Mutations in a nanobody designed against PncC

The target was nicotinamide-nucleotide amidohydrolase PncC from Bacillota, possibly a single domain of it.

Target sequence: MLGVRAETLEKFGAVSEECAREMAEGARSASGATWALSTTGVAGPSGGTPEKPVGLVFIGVAGPNSARAERFQFRGDRDWVRTLACQNALNLLRLELEKP

Starting nanobody, numbered sequentially like the target: QVQLQESGGGLVQPGGSLRLSCAASGLDLVYHLMGWFRQAPGKEREFVAMIAWLFGRGDYADSVKGRFTISRDNGKNTVYLQMDSLKPEDTAVYYCAAIEVRYALNAFGDEYDSWGQGTQVTVSS

Predicted complex (target, then binder):
Amino acid sequence: MLGVRAETLEKFGAVSEECAREMAEGARSASGATWALSTTGVAGPSGGTPEKPVGLVFIGVAGPNSARAERFQFRGDRDWVRTLACQNALNLLRLELEKP
Amino acid sequence: QVQLQESGGGLVQPGGSLRLSCAASGLDLVYHLMGWFRQAPGKEREFVAMIAWLFGRGDYADSVKGRFTISRDNGKNTVYLQMDSLKPEDTAVYYCAAIEVRYALNAFGDEYDSWGQGTQVTVSS
């Protein structure tokens, strides 16, 4: 689908920096876009664990020269978590575009 | 230069309404959360409401839910606080604040890094 490696999912799970980065790389490759974004996380109200609590989100960004992901721990209900994740994904892209 | 400027405060009777405005200049608020805070004399500053600029989604302190509404006007870089059914305990200086969304992990606290000078709201008989 987005080219996430099976060993990434086995080692780190879907909610991880590694998965978010691979998702963004796969989305860039599949779409042909210059930049691509990804999100993976636990929006709630359920599905969290002590290790991966509700509000944990990784946001990936992939461009011509690199890919990375950034970890966030958001507070609020499911709609707030999703809203903050989306707005932060756009801000992360903006920050990458502003690099020299 | 970055500025947040509040307006719309004043004296109002219990049960009345006011609309506060916060005009922002010098920054692109699409990448920010905006919030309203208030401070009554002798008390700590407390959270009132916040809005995620891009989607217009608001959240509120329990004490104001159902009475206050936060909104924004993308074309004017302005955030509003509509305050209805005002009570004497709403008397305070109201501050507008902004924080870039990557730092907004605890948007309900005082972590906001840009602040206005405040506008006085007085609710009295």

All structures and effects on binding reported here were computed, not measured.

The first mutant carried R102E in CDR3, where arginine had rested against target L95 and made a backbone hydrogen bond to N88. It was flagged as probably binding far more loosely than the starting design, which remained the running best. No reliable bound structure emerged. The shorter side chain or reversed charge may have suited this helical patch poorly.

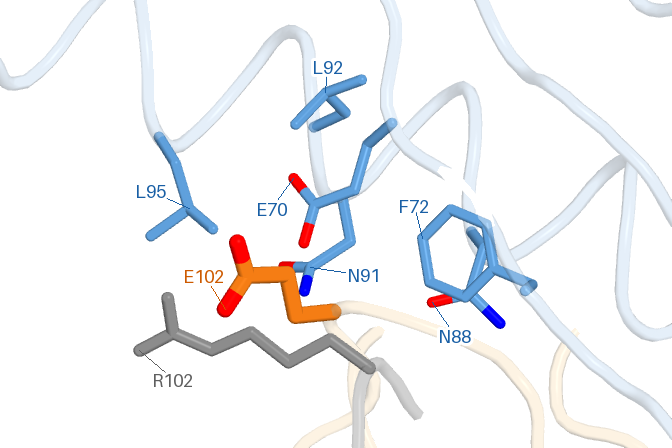
R102E overlaid on the earlier pose near target N88 and L95, with the old side chain gray, the new one orange and target residues blue. Each close-up shows one of several predicted models, with close polar atoms joined by dashes; the text follows the consensus of the predictions, so the two can differ.

L33F replaced a CDR1 leucine that lay against target L84. The mutation was predicted to make binding far worse and was dropped. The complex could not be modelled with confidence, perhaps because the rigid ring needed more room than the leucine had occupied.

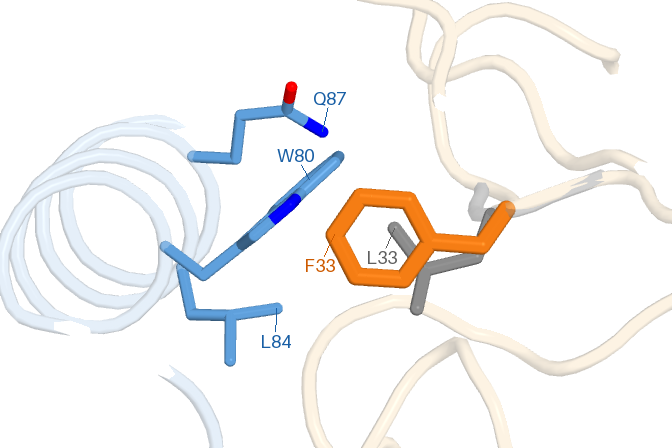
L33F with target W80, L84 and Q87.

L105I altered a CDR3 leucine in contact with F72 and F74 on a target strand. The predicted interaction was essentially undisturbed, and the running best was unchanged. Isoleucine only grazed target Q73, F74 and R75, suggesting that the original aromatic contacts had contributed little.

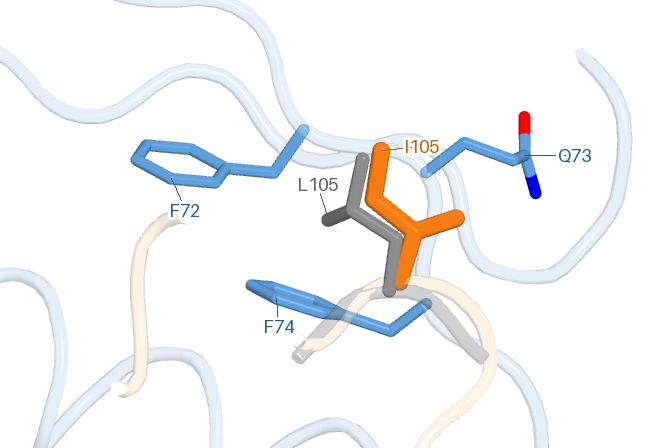
L105I with target F72, Q73 and F74.

V101R changed a CDR3 valine that fitted against target Q87, N88 and N91 and hydrogen-bonded to N88 through its backbone. This mutant was rated as probably far looser than the running best and was discarded. It had no dependable docking position. A long, charged side chain was probably hard to accommodate so close to the helix.

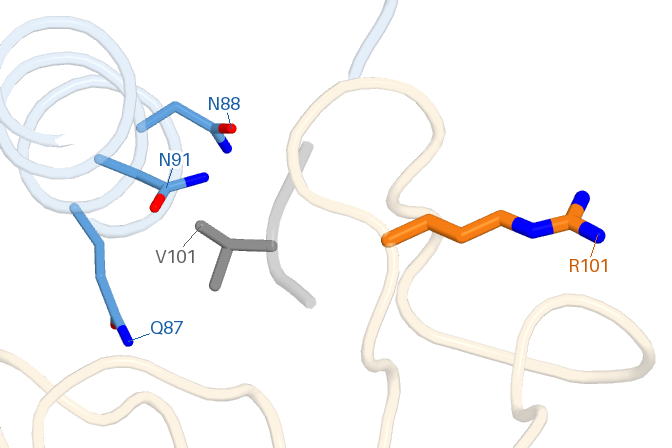
V101R overlaid on the earlier pose with target Q87, N88 and N91.

L54F replaced a CDR2 leucine resting on target Q87. The model indicated much worse binding, so leucine stayed. The mutant's placement was uncertain, and crowding by the larger ring was one possible cause.

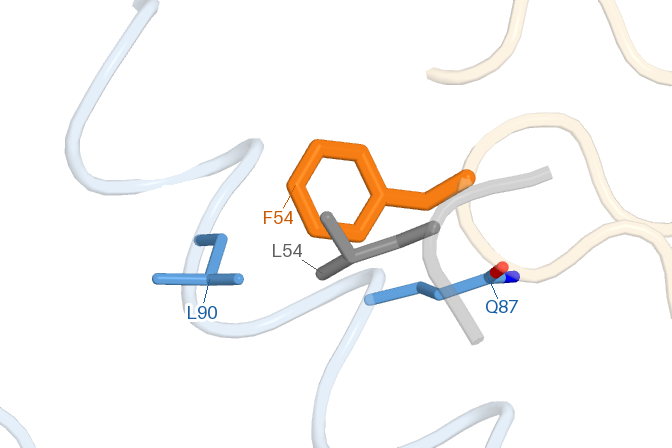
L54F with target Q87 and L90.

L105E put an acid in place of the leucine beside target F72 and F74. The predicted interaction was reinforced, and this mutant became the running best. Glutamate lay against target Q73 and formed a backbone hydrogen bond to R75. Binder A104 settled against target F74 and L84, while binder E100 lost its links to target N91 and R94. The benefit may have come from a repositioned loop, an arrangement not seen with isoleucine.

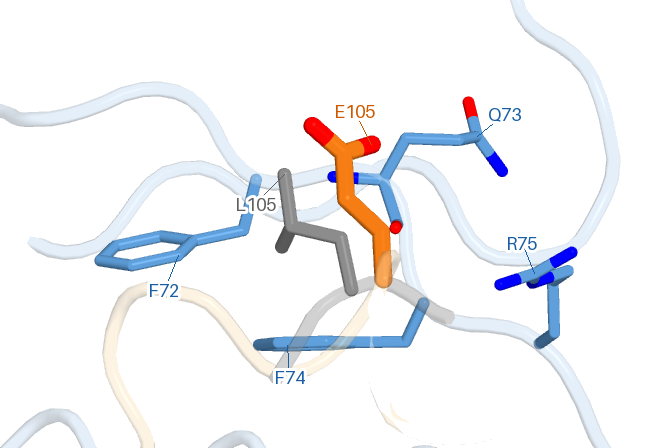
L105E with target F72, Q73, F74 and R75.

F108Y added a hydroxyl to a CDR3 ring that leaned on target R75. The mutant was flagged as probably tighter than the running best and replaced it. Tyrosine kept the R75 contact and hydrogen-bonded to target W80, although binder R57 lost its salt bridge to target D77. The hydroxyl appeared to add a polar anchor without sacrificing ring packing.

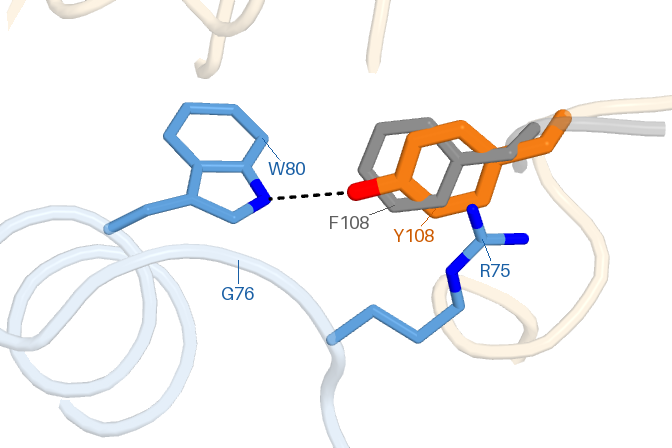
F108Y with target R75, G76 and W80.

I51P+F55V changed CDR2 at an isoleucine that only brushed target W80 and a phenylalanine that covered T83 and C86. The pair was predicted to bind far worse and was not kept. No trustworthy complex resulted. Proline could have distorted the backbone and valine could have left a gap, but their effects were not separated.

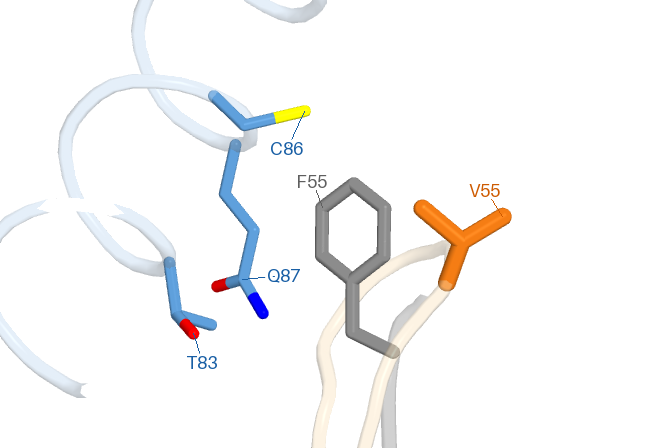
F55V with target T83, C86 and Q87.

Y108T removed the ring that contacted target R75 and carried the hydroxyl bonded to W80. This undermined the predicted interaction, and tyrosine was retained. Threonine hydrogen-bonded to R75 but no longer bonded to W80, and binder A104 came away from target F74 and L84. A hydroxyl on a short side chain apparently could not substitute for tyrosine's reach and flat surface.

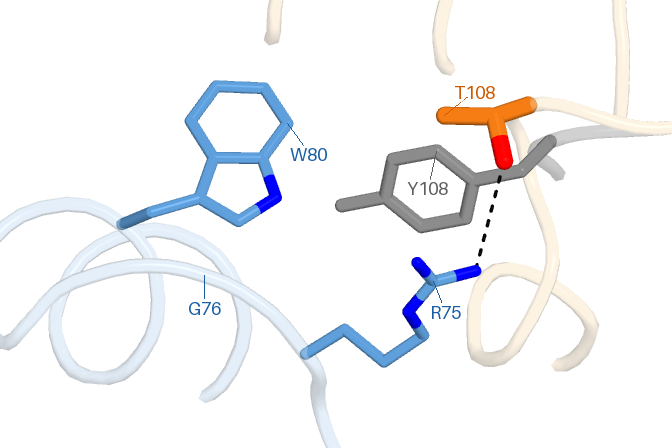
Y108T with target R75, G76 and W80.

R57V replaced a CDR2 arginine that, at this stage, lay across target D79, W80 and T83 and formed a salt bridge with D79. Binding was probably indistinguishable from that of the running best, which stood. Valine touched the same residues without the salt bridge, suggesting that the charge pair was dispensable.

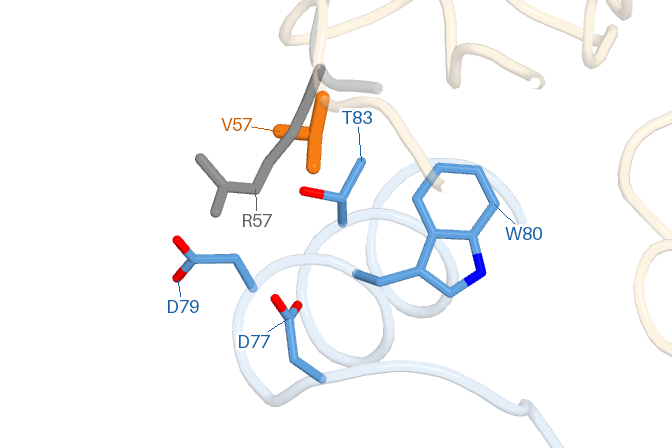
R57V with target D77, D79, W80 and T83.

D59Y exchanged a CDR2 aspartate that sat against target W80. The mutant was expected to bind about as well as the running best and was not adopted. Tyrosine contacted target G76 as well as W80, and binder Y108 gained a hydrogen bond to the R75 backbone. Binder F55 left target C86, so gains and losses may have cancelled.

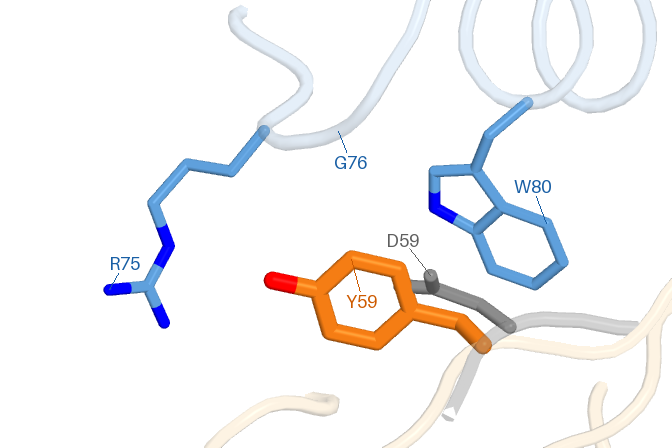
D59Y with target R75, G76 and W80.

L33F+Y108T combined substitutions at the leucine on target L84 and the tyrosine on R75 and W80. The computed interaction was severely undermined, and the pair was rejected. The binding arrangement could not be resolved, as with L33F alone. Each mutation had been unfavorable separately, and neither appeared to compensate for the other.

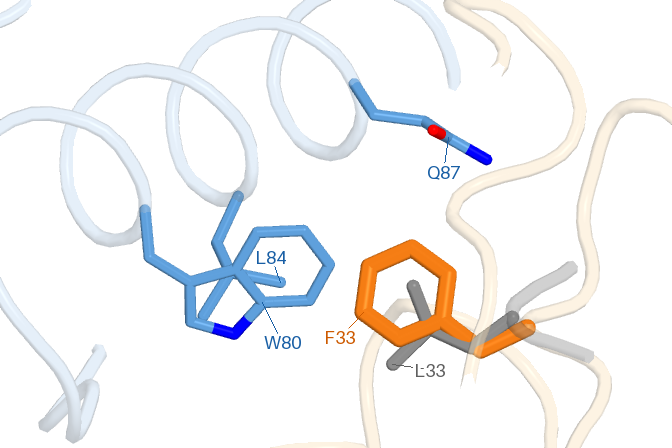
L33F in the double mutant, with target W80, L84 and Q87.

H32S+V101T changed a CDR1 histidine whose backbone hydrogen-bonded to target Q87, along with the valine against Q87, N88 and N91. The mutant was rated as probably tighter and became the running best. S32 kept the backbone bond, while T101 preserved valine's contacts and added hydrogen bonds to Q87 and N88. Binder E100 regained its hydrogen bond to target N91 and salt bridge to R94, and binder Y31 met target L90. Binder W53 and L54 lost backbone bonds to Q87. Threonine, similar to valine in size but polar, plausibly suited these target amides, although neither mutation was tested alone.

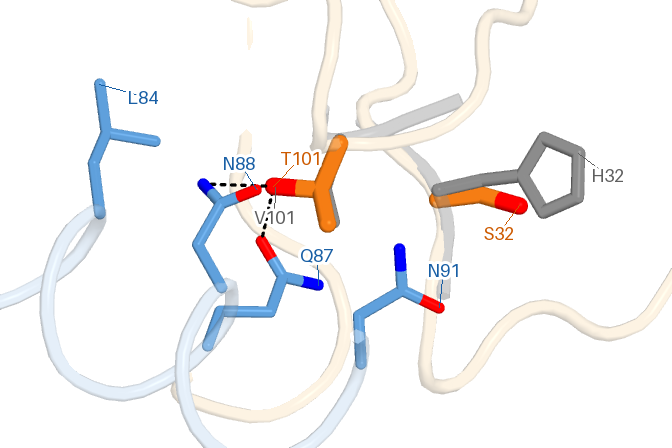
H32S+V101T with target L84, Q87, N88 and N91.

Y108D substituted a short acid for the tyrosine that engaged target R75 and W80. Predicted binding was far worse, and the mutation was discarded. Aspartate held no stable contact with the target despite the nearby arginine, and binder T101 lost part of its grip on target N88 and N91. As with threonine, the result pointed to a need for the ring's size and reach.

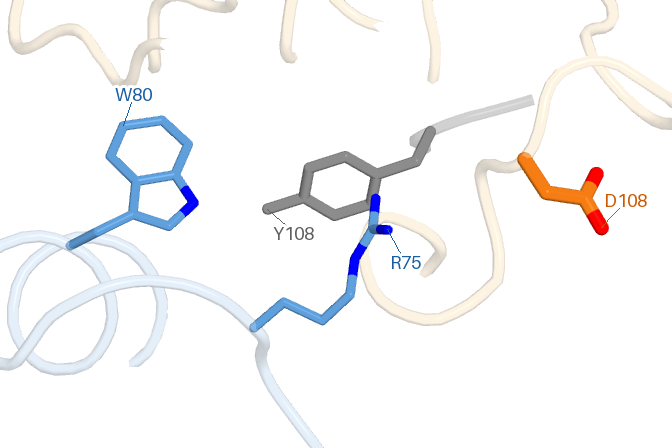
Y108D with target R75 and W80.

M50G+G58V altered CDR2 at a methionine lying on target W80 and a glycine at that ring's margin. The pair greatly weakened the modelled interaction and was dropped. Neither new residue kept a lasting target contact, and binder F55 shifted from target T83 toward L90. Lost cover over W80 or backbone strain from replacing glycine could each have contributed.

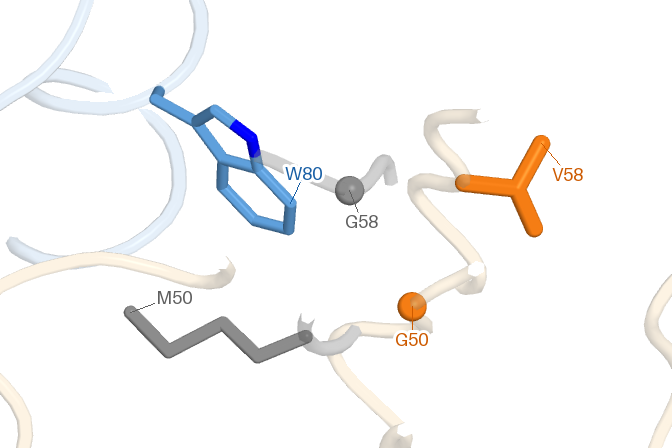
M50G+G58V with target W80.

D59N neutralized the aspartate against target W80. The mutant was flagged as probably looser than the running best and was set aside. Asparagine still touched W80, but hydrogen bonds from binder V30, E100 and T101 to target Q87, N91 and N88, respectively, disappeared as other contacts formed. The local contacts did not explain this, and charge alone seemed insufficient, since neutral tyrosine had been tolerated earlier.

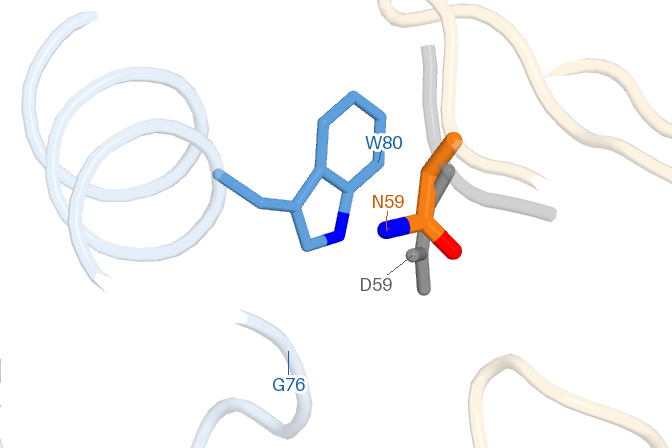
D59N with target G76 and W80.

Y31L+S32V changed CDR1 at a tyrosine spanning target L90, N91 and R94 and the serine whose backbone bonded to Q87. The pair was predicted to bind worse and was not carried forward. V32 kept the backbone bond, but L31 reached only R94, and binder E100 lost its hydrogen bond to N91. Reduced coverage of the helix was a plausible cause, although the valine's contribution was not isolated.

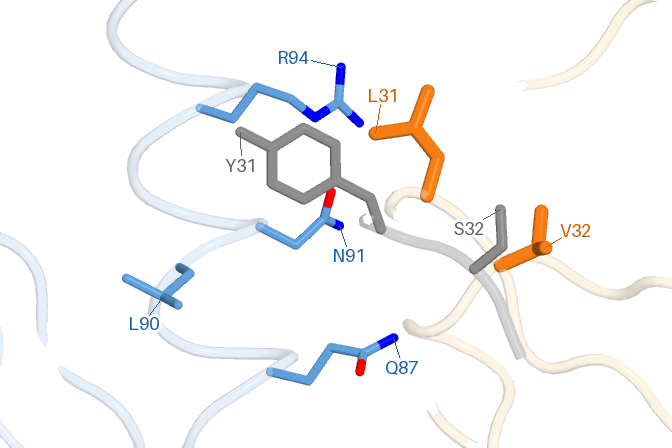
Y31L+S32V with target Q87, L90, N91 and R94.

The best design overall carried H32S+V101T+L105E+F108Y. It was predicted to bind far better than the starting nanobody, with moderate confidence in the modelled interface.

Final sequence: QVQLQESGGGLVQPGGSLRLSCAASGLDLVYSLMGWFRQAPGKEREFVAMIAWLFGRGDYADSVKGRFTISRDNGKNTVYLQMDSLKPEDTAVYYCAAIETRYAENAYGDEYDSWGQGTQVTVSS

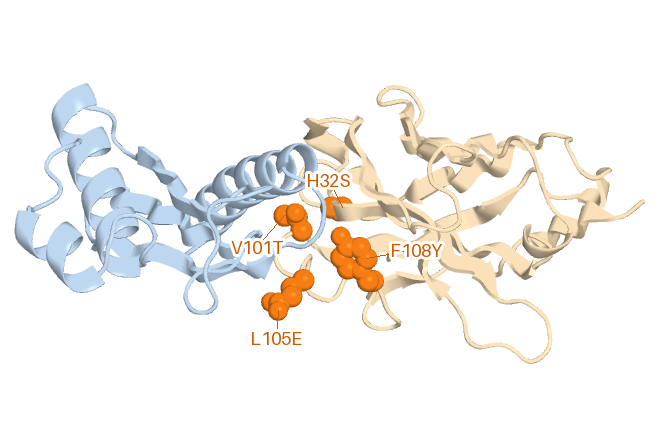
The final complex, with the target pale blue, the binder pale orange and side chains that differ from the start as orange spheres.

Overall, the predictions favored a close fit to the target's helical surface from W80 to L95, supported by contacts at Q73 to R75. Target Q87, N88 and N91 were best served by backbone hydrogen bonds from binder positions 30, 32, 101 and 102 and a compact polar threonine at 101, accompanied by serine at 32. Binder Y31 and E100 engaged target N91 and R94, while R102 lay against L95. Nonpolar packing came from binder L33 on target L84, M50 and A52 on W80, and F55 on T83 and C86. Near target R75, the predictions favored glutamate at 105 and tyrosine at 108, whose hydroxyl reached W80. Position 57 tolerated valine, and 59 tolerated tyrosine but not asparagine. The predictions argued against phenylalanine at 33 or 54, arginine at 101, glutamate at 102 and short side chains at 108. Paired mutations that shrank binder residue 31, 50 or 55 were also disfavored, although the individual causes remained unresolved.